# Binder mutations at the surface of a DUF2247 protein

The target was a DUF2247 domain-containing protein from Pseudomonadota, possibly a single domain of it.

Target sequence: MNLDLTAQKVRLSWKDILWGYGNKYLGWADVAAYARKMTLSDHDERVFKLSLINKSNILELKPVLEDLASEMRDYSPKNWLYVLLSDVFHRKEEFEDPLGEVEKIYADFDYPEEIESFVRYMPPKDGYIPSAHTYEENIARLYSHWEHYLNNGGGQG

Starting minibinder: RRERLVRAAERVFEAFFDRFPEYYPPSTRERFRKRLRAAAASPKELDKLLKVLARIFERHPELEEQFQELLRR

Here is the predicted structure of the unmutated complex.
Amino acid sequence: MNLDLTAQKVRLSWKDILWGYGNKYLGWADVAAYARKMTLSDHDERVFKLSLINKSNILELKPVLEDLASEMRDYSPKNWLYVLLSDVFHRKEEFEDPLGEVEKIYADFDYPEEIESFVRYMPPKDGYIPSAHTYEENIARLYSHWEHYLNNGGGQG
Amino acid sequence: RRERLVRAAERVFEAFFDRFPEYYPPSTRERFRKRLRAAAASPKELDKLLKVLARIFERHPELEEQFQELLRR
């Protein structure tokens, strides 16, 4: 994954970072880089320890991150849903099928209704009839709904 | 049984995709096939797919009738 957390506008909690690391959206270097940025405003010893992670001490990462993230019992990865969709949208030229990436994310995040309107295979709920439109019109509508979600969704904006 | 539900869901999804082949590329179908295979082994995954189907059936009641008929066999 080449997601650049320093370029994201969404503020991620340590629960978000642990979840992203465990699901392989983040590598150890991404976690260390994020921690280094956070040391500028957070003097927690654990954040400092994460900022020092390198190839020689990667095994130290997970216990420290788990301690910072604390209990994950009621955690919901809604921030990751937004971040991943934002990443694909703004890098869509790098994907063979950007709408197919939306389909993967939809399934991976357990089919969240909030993005349904731009999932290519889900029927519209607003009276729009795809068979009455051209392929190009149908695709443009999907991208419009995707952009609208990113502009107004998730409260991260 | 879960296997019957998975097979019925598979038949309905394929029928749905066949109606609009230019809008649903082979990669979309293959991703669904993978999710259906996972649902055969996982009640949780099957429940998630059935919720997606329910949302599709709201706009395509003929597919819901097909699904129910396949379950009655």

All structures here were modeled, so every effect on binding is a prediction rather than a measurement.

## Helix 2 and the nearby loops

The first variant paired the binder mutations R31N and H60M and was predicted to boost binding. In helix 2, R31 had formed a salt bridge with target E103 but lay near the positive target residues K104 and R120. Neutral N31 hydrogen-bonded to E103 and the target's G100 backbone, plausibly keeping polar contact without the repulsion. Loop residue M60 rested on target P123, as histidine had. Neither mutation could be credited alone, and both entered the running best.

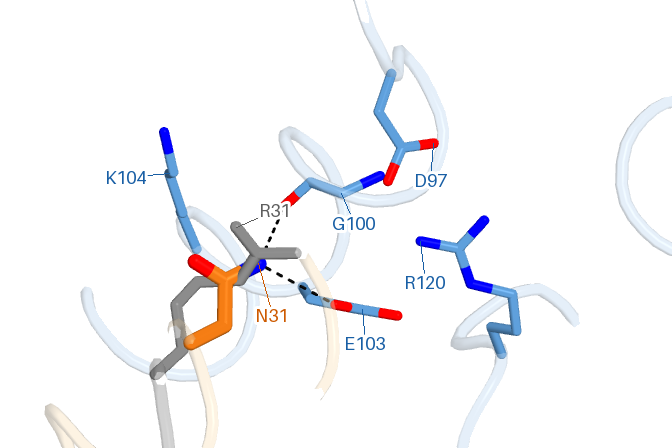
R31N near target G100, E103, K104 and R120, with the old side chain gray, the new one orange and target residues blue. Here and below, any dashes link polar atoms that lie close in one sampled model; the text counts only contacts that most of the models share.

With Y23I, in the loop before helix 2, predicted affinity rose again. The tyrosine had lain against target R120, N138, I139 and L142, whereas isoleucine settled on P130 and S131. A compact, nonpolar side chain may have suited the proline ring there. Binder R59 also shifted, trading its salt bridge with target E116 for a hydrogen bond to the K125 backbone. Y23I joined the running best.

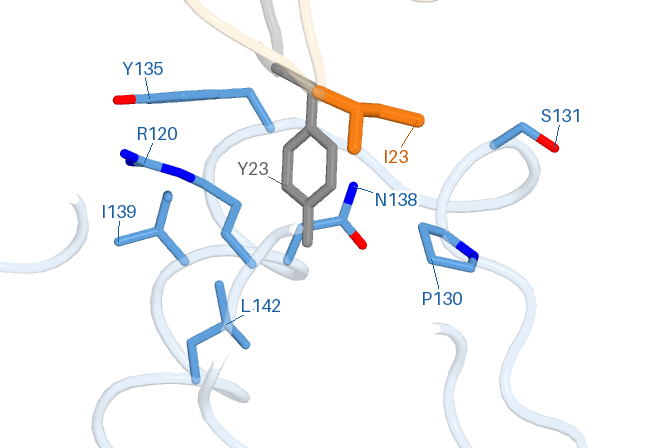
Y23I with target R120, P130, S131, N138, I139 and L142.

F20Q, in the same loop, was expected to hurt and was dropped. The phenylalanine ring had leaned on target S131, which glutamine only grazed. A flexible polar chain probably replaced that broad surface poorly.

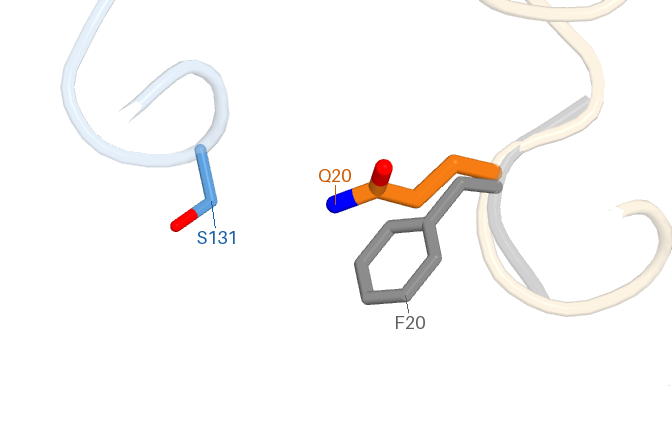
F20Q beside target S131.

## Helix 3 and the start of helix 2

K48G left predicted affinity about level and was not kept. In helix 3, K48 had contacted target D110 and Y111, forming a salt bridge with the aspartate. Glycine scarcely reached either, but binder K51 took up a salt bridge with D110, which may have compensated.

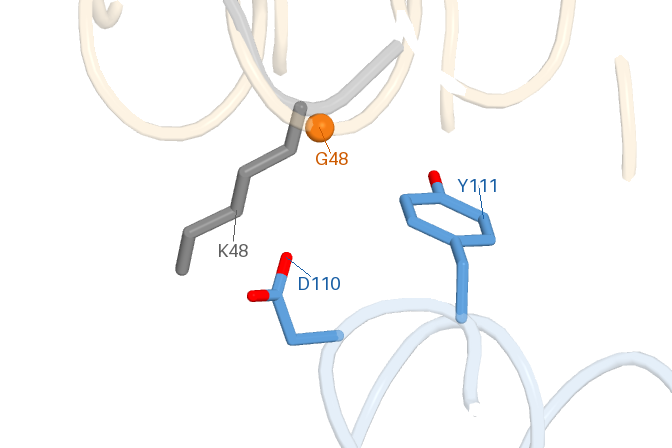
K48G near target D110 and Y111.

One turn along, V52I was expected neither to help nor to hurt, so valine stayed. V52 had nestled against target Y111 and M122. Isoleucine kept Y111 while binder R55 picked up M122, suggesting that a slightly larger aliphatic group was easily accommodated.

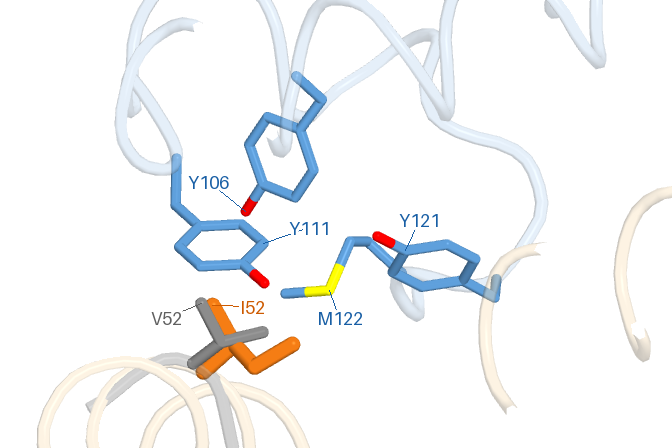
V52I with target Y106, Y111, Y121 and M122.

V52Y was predicted to diminish binding sharply and was discarded. Tyrosine retained both of valine's partners and reached target Y121, but binder F32 lost its own contact with Y121. The large ring probably crowded a site suited to smaller side chains.

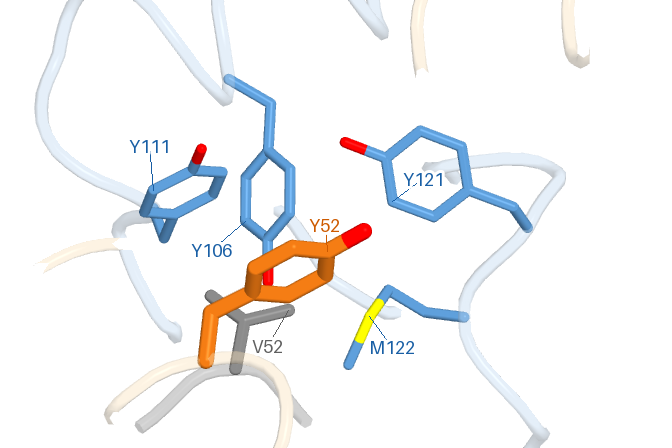
V52Y among target Y106, Y111, Y121 and M122.

Combining F20Q with T28W made predicted affinity fall steeply, and neither was retained. Q20 had no stable partner. In helix 2, T28 had hydrogen-bonded to target E103 and R120 while touching Y121; tryptophan gave up those bonds and lay against R120, Y135 and I139. Because F20Q alone had cost less, the missing hydrogen bonds or the added bulk likely deepened the loss.

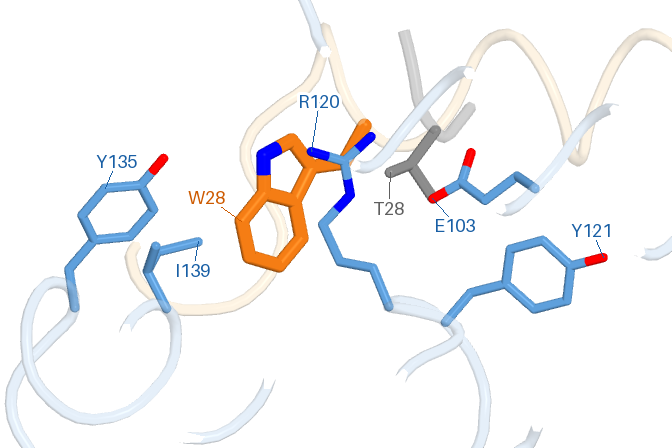
T28W with target E103, R120, Y121, Y135 and I139.

For V52A, predicted binding was essentially unchanged, as was the running best. Alanine kept target Y111 but lost M122, while binder L49 and F17 gained contacts with target Y111 and Y121, respectively. Position 52 thus seemed to tolerate shrinking much better than an aromatic ring.

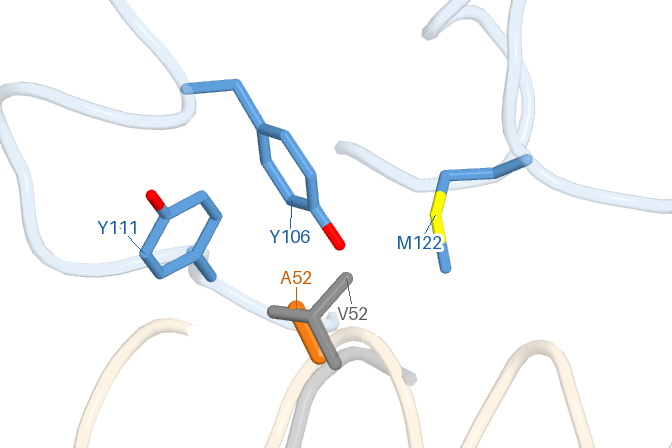
V52A near target Y106, Y111 and M122.

## The surface around target R120 and Y121

T28E together with R59W was expected to hurt greatly, and the pair was set aside. The binder adopted a different pose. E28 touched target Y135 and lacked threonine's hydrogen bonds, perhaps because its charge was unwelcome near target E103. In helix 3, R59 had bonded to the target backbone at P124 and K125; tryptophan bonded to the Y121 backbone and lay on M122 and P123. Neither mutation could be singled out as the cause.

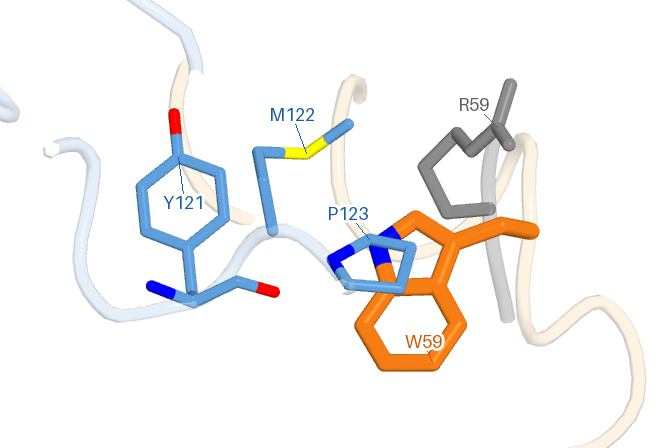
R59W near target Y121, M122 and P123, with the old binder superimposed on the new pose.

Predicted affinity fell with the loop mutation Y24W, so tyrosine remained. Both rings contacted target Y121, but with tryptophan present, binder F20 lost target S131 and binder I23 lost both P130 and S131. The larger ring may have unsettled the surrounding loop.

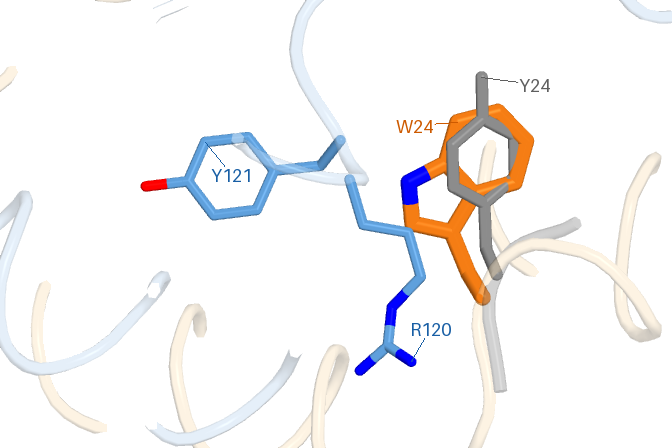
Y24W beside target R120 and Y121.

T28F was predicted to diminish binding severely and was rejected. Phenylalanine touched target R120 and Y121 but had no hydroxyl to bond with E103 and R120. Binder I23, Y24 and P25 also lost contacts. As a lone mutation, it showed how poorly this polar site was modeled to accept a bulky hydrophobic ring.

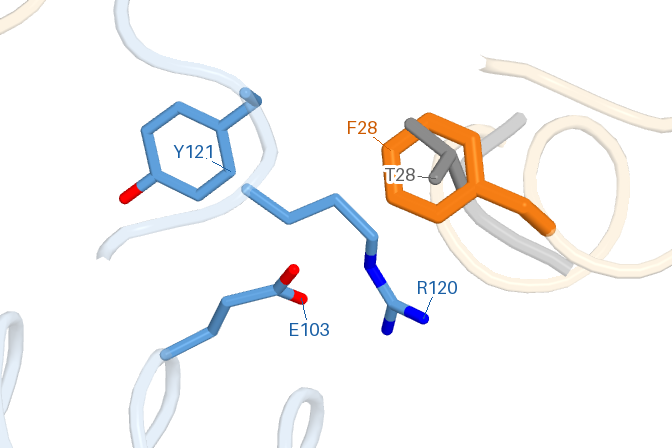
T28F near target E103, R120 and Y121, with the old binder overlaid on the new pose.

Y24V was expected to hurt and was not carried forward. Valine made no lasting contact with the target, and although binder F16 reached target Y121, binder F20 and I23 both lost target S131. With larger and smaller replacements each unfavorable, tyrosine appeared to be the size that seated this loop well.

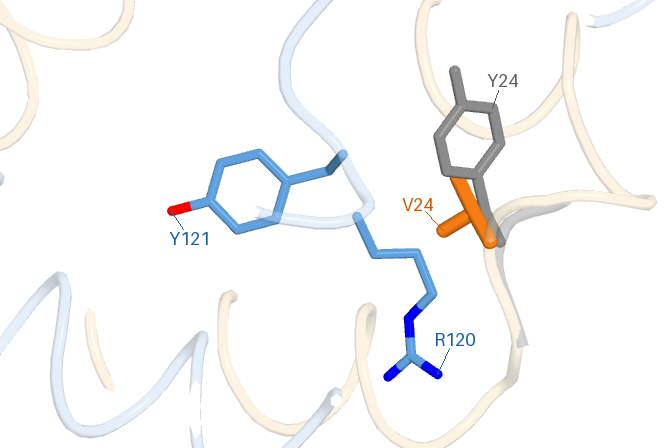
Y24V near target R120 and Y121.

## The helical arginines and the loop into helix 2

R35K with R55K brought a large fall in predicted affinity, so both arginines stayed. In helix 2, K35 kept the contact with target A107 and added a salt bridge to D108. In helix 3, R55 had bridged to target E113 and E116; lysine kept E116 and the hydrogen bond to the Y111 backbone but lost E113. Arginine's broad guanidinium group may have spanned the acids better, though the variant did not separate the two mutations.

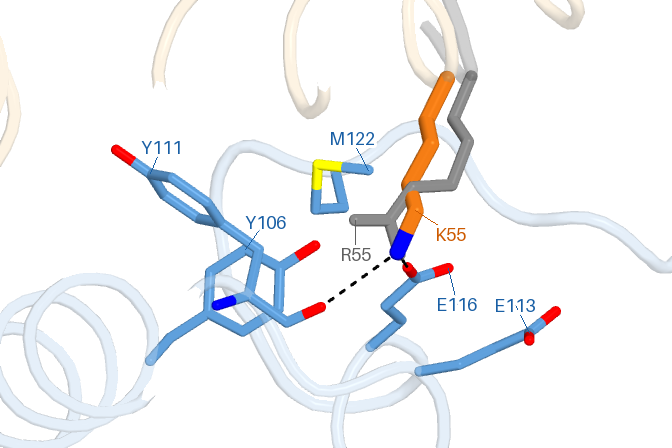
R55K with target Y111, E113, E116 and M122.

The pair P25F and R35M was predicted to diminish binding and was left behind. Loop residue F25 kept proline's contact with target R120 and added Y135, while M35 lay on target Y111 instead of A107. Binder F20 and I23 lost their hold on the target's P130 and S131 patch. Removing a rigid proline might have loosened the loop, but R35M could also have contributed.

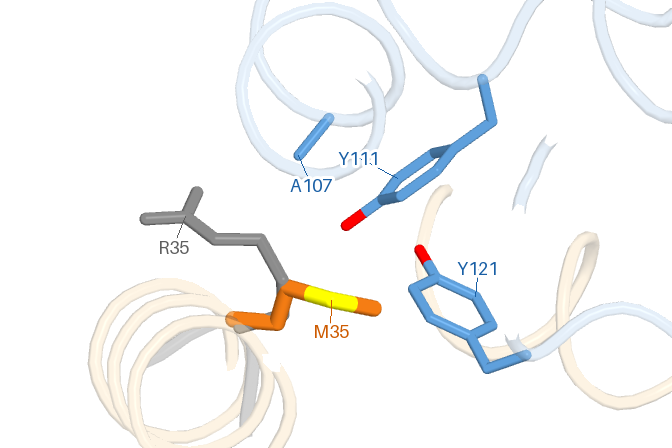
R35M near target A107, Y111 and Y121.

E22D had no appreciable effect on predicted affinity and was not adopted. Both acids only brushed target Y135, so shortening this loop side chain altered little at the interface.

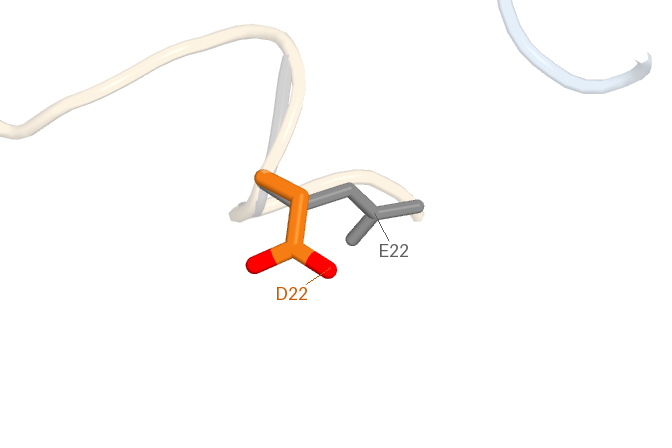
E22D, with no target residue close enough to be drawn.

S27Q with T28S was expected to leave binding much as it was, and the running best stood. In helix 2, Q27 rested against target D97, where serine had made a hydrogen bond. S28 lost threonine's close packing against target E103 and Y121 but preserved the hydrogen bonds to E103 and R120. This suggested that the hydroxyl mattered more than the methyl group.

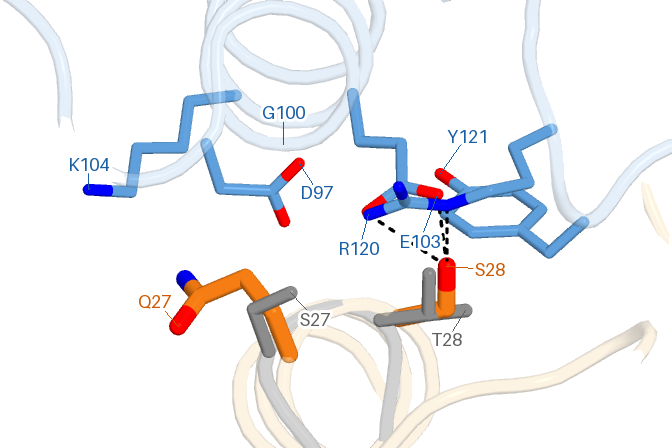
T28S and S27Q with target D97, E103, R120 and Y121.

Predicted affinity fell heavily when Y24I accompanied T28N, and neither was kept. I24 still touched target Y121. N28, although polar, lay against target R120 without reproducing threonine's hydrogen bonds, and binder S27 lost its bond to target D97. An amide may have had the wrong geometry for this site, but the loss of Y24 could have shared the blame.

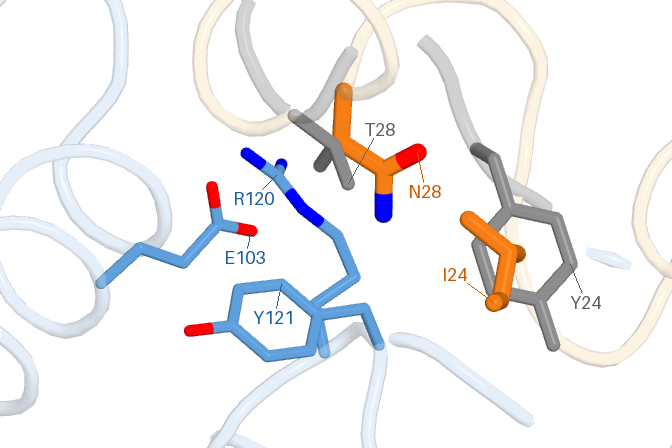
T28N and Y24I near target E103, R120 and Y121.

T28R was expected to hurt, so threonine was retained. Arginine lost the hydrogen bonds to target E103 and R120 and placed a positive charge near R120. Repulsion probably compounded the missing hydroxyl, while new contacts from binder E22, I23 and Y24 may have softened the loss.

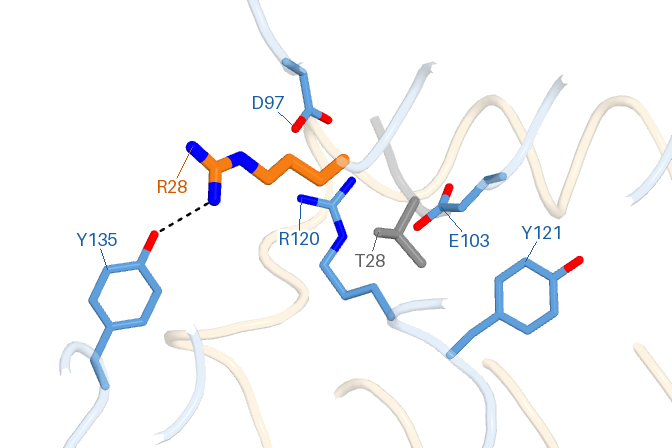
T28R with target D97, E103, R120, Y121 and Y135.

## What the target wants from a binder

The overall best design carried Y23I, R31N and H60M. Its interface was modeled with confidence, and it was predicted to bind far better than the starting design.

Final sequence: RRERLVRAAERVFEAFFDRFPEIYPPSTRENFRKRLRAAAASPKELDKLLKVLARIFERMPELEEQFQELLRR

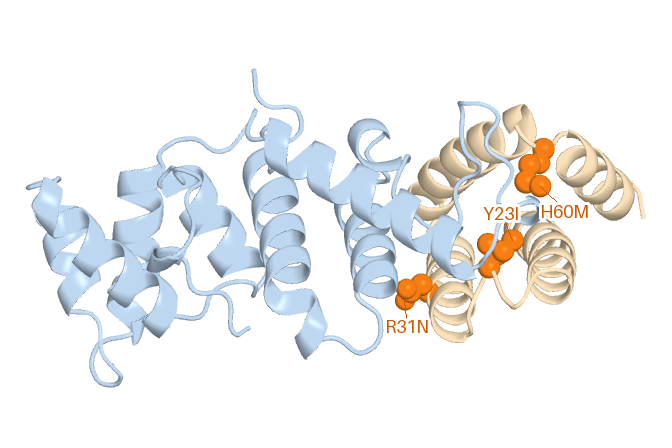
The final complex, with the target pale blue, the binder pale orange and the side chains that differ from the start as orange spheres.

The predictions favored a small hydroxyl side chain at binder position 28, bonding to target E103 and R120. Threonine served, as did serine alongside S27Q, while every variant with an aromatic, charged or amide residue there fared worse. Nearby, neutral N31 suited the mixed charges of target E103, K104 and R120, although it was tested only with M60, which lay on target P123.

In the loop before helix 2, the models preferred F20 and a compact hydrophobic I23 against target P130 and S131, with Y24 on target Y121. Glutamine at 20 and tryptophan or valine at 24 were unfavorable. Along helix 3, binder position 52 called for a small or medium aliphatic side chain against target Y111, with tyrosine to be avoided.

On evidence from paired mutations only, the predictions also favored keeping binder R55 for target E113 and E116, R59 for the target backbone at P124 and K125, and P25 and R35 in place. Binder positions 22 and 48 tolerated the substitutions tried. Across the interface, extra aromatic bulk tended to come at the expense of neighboring contacts.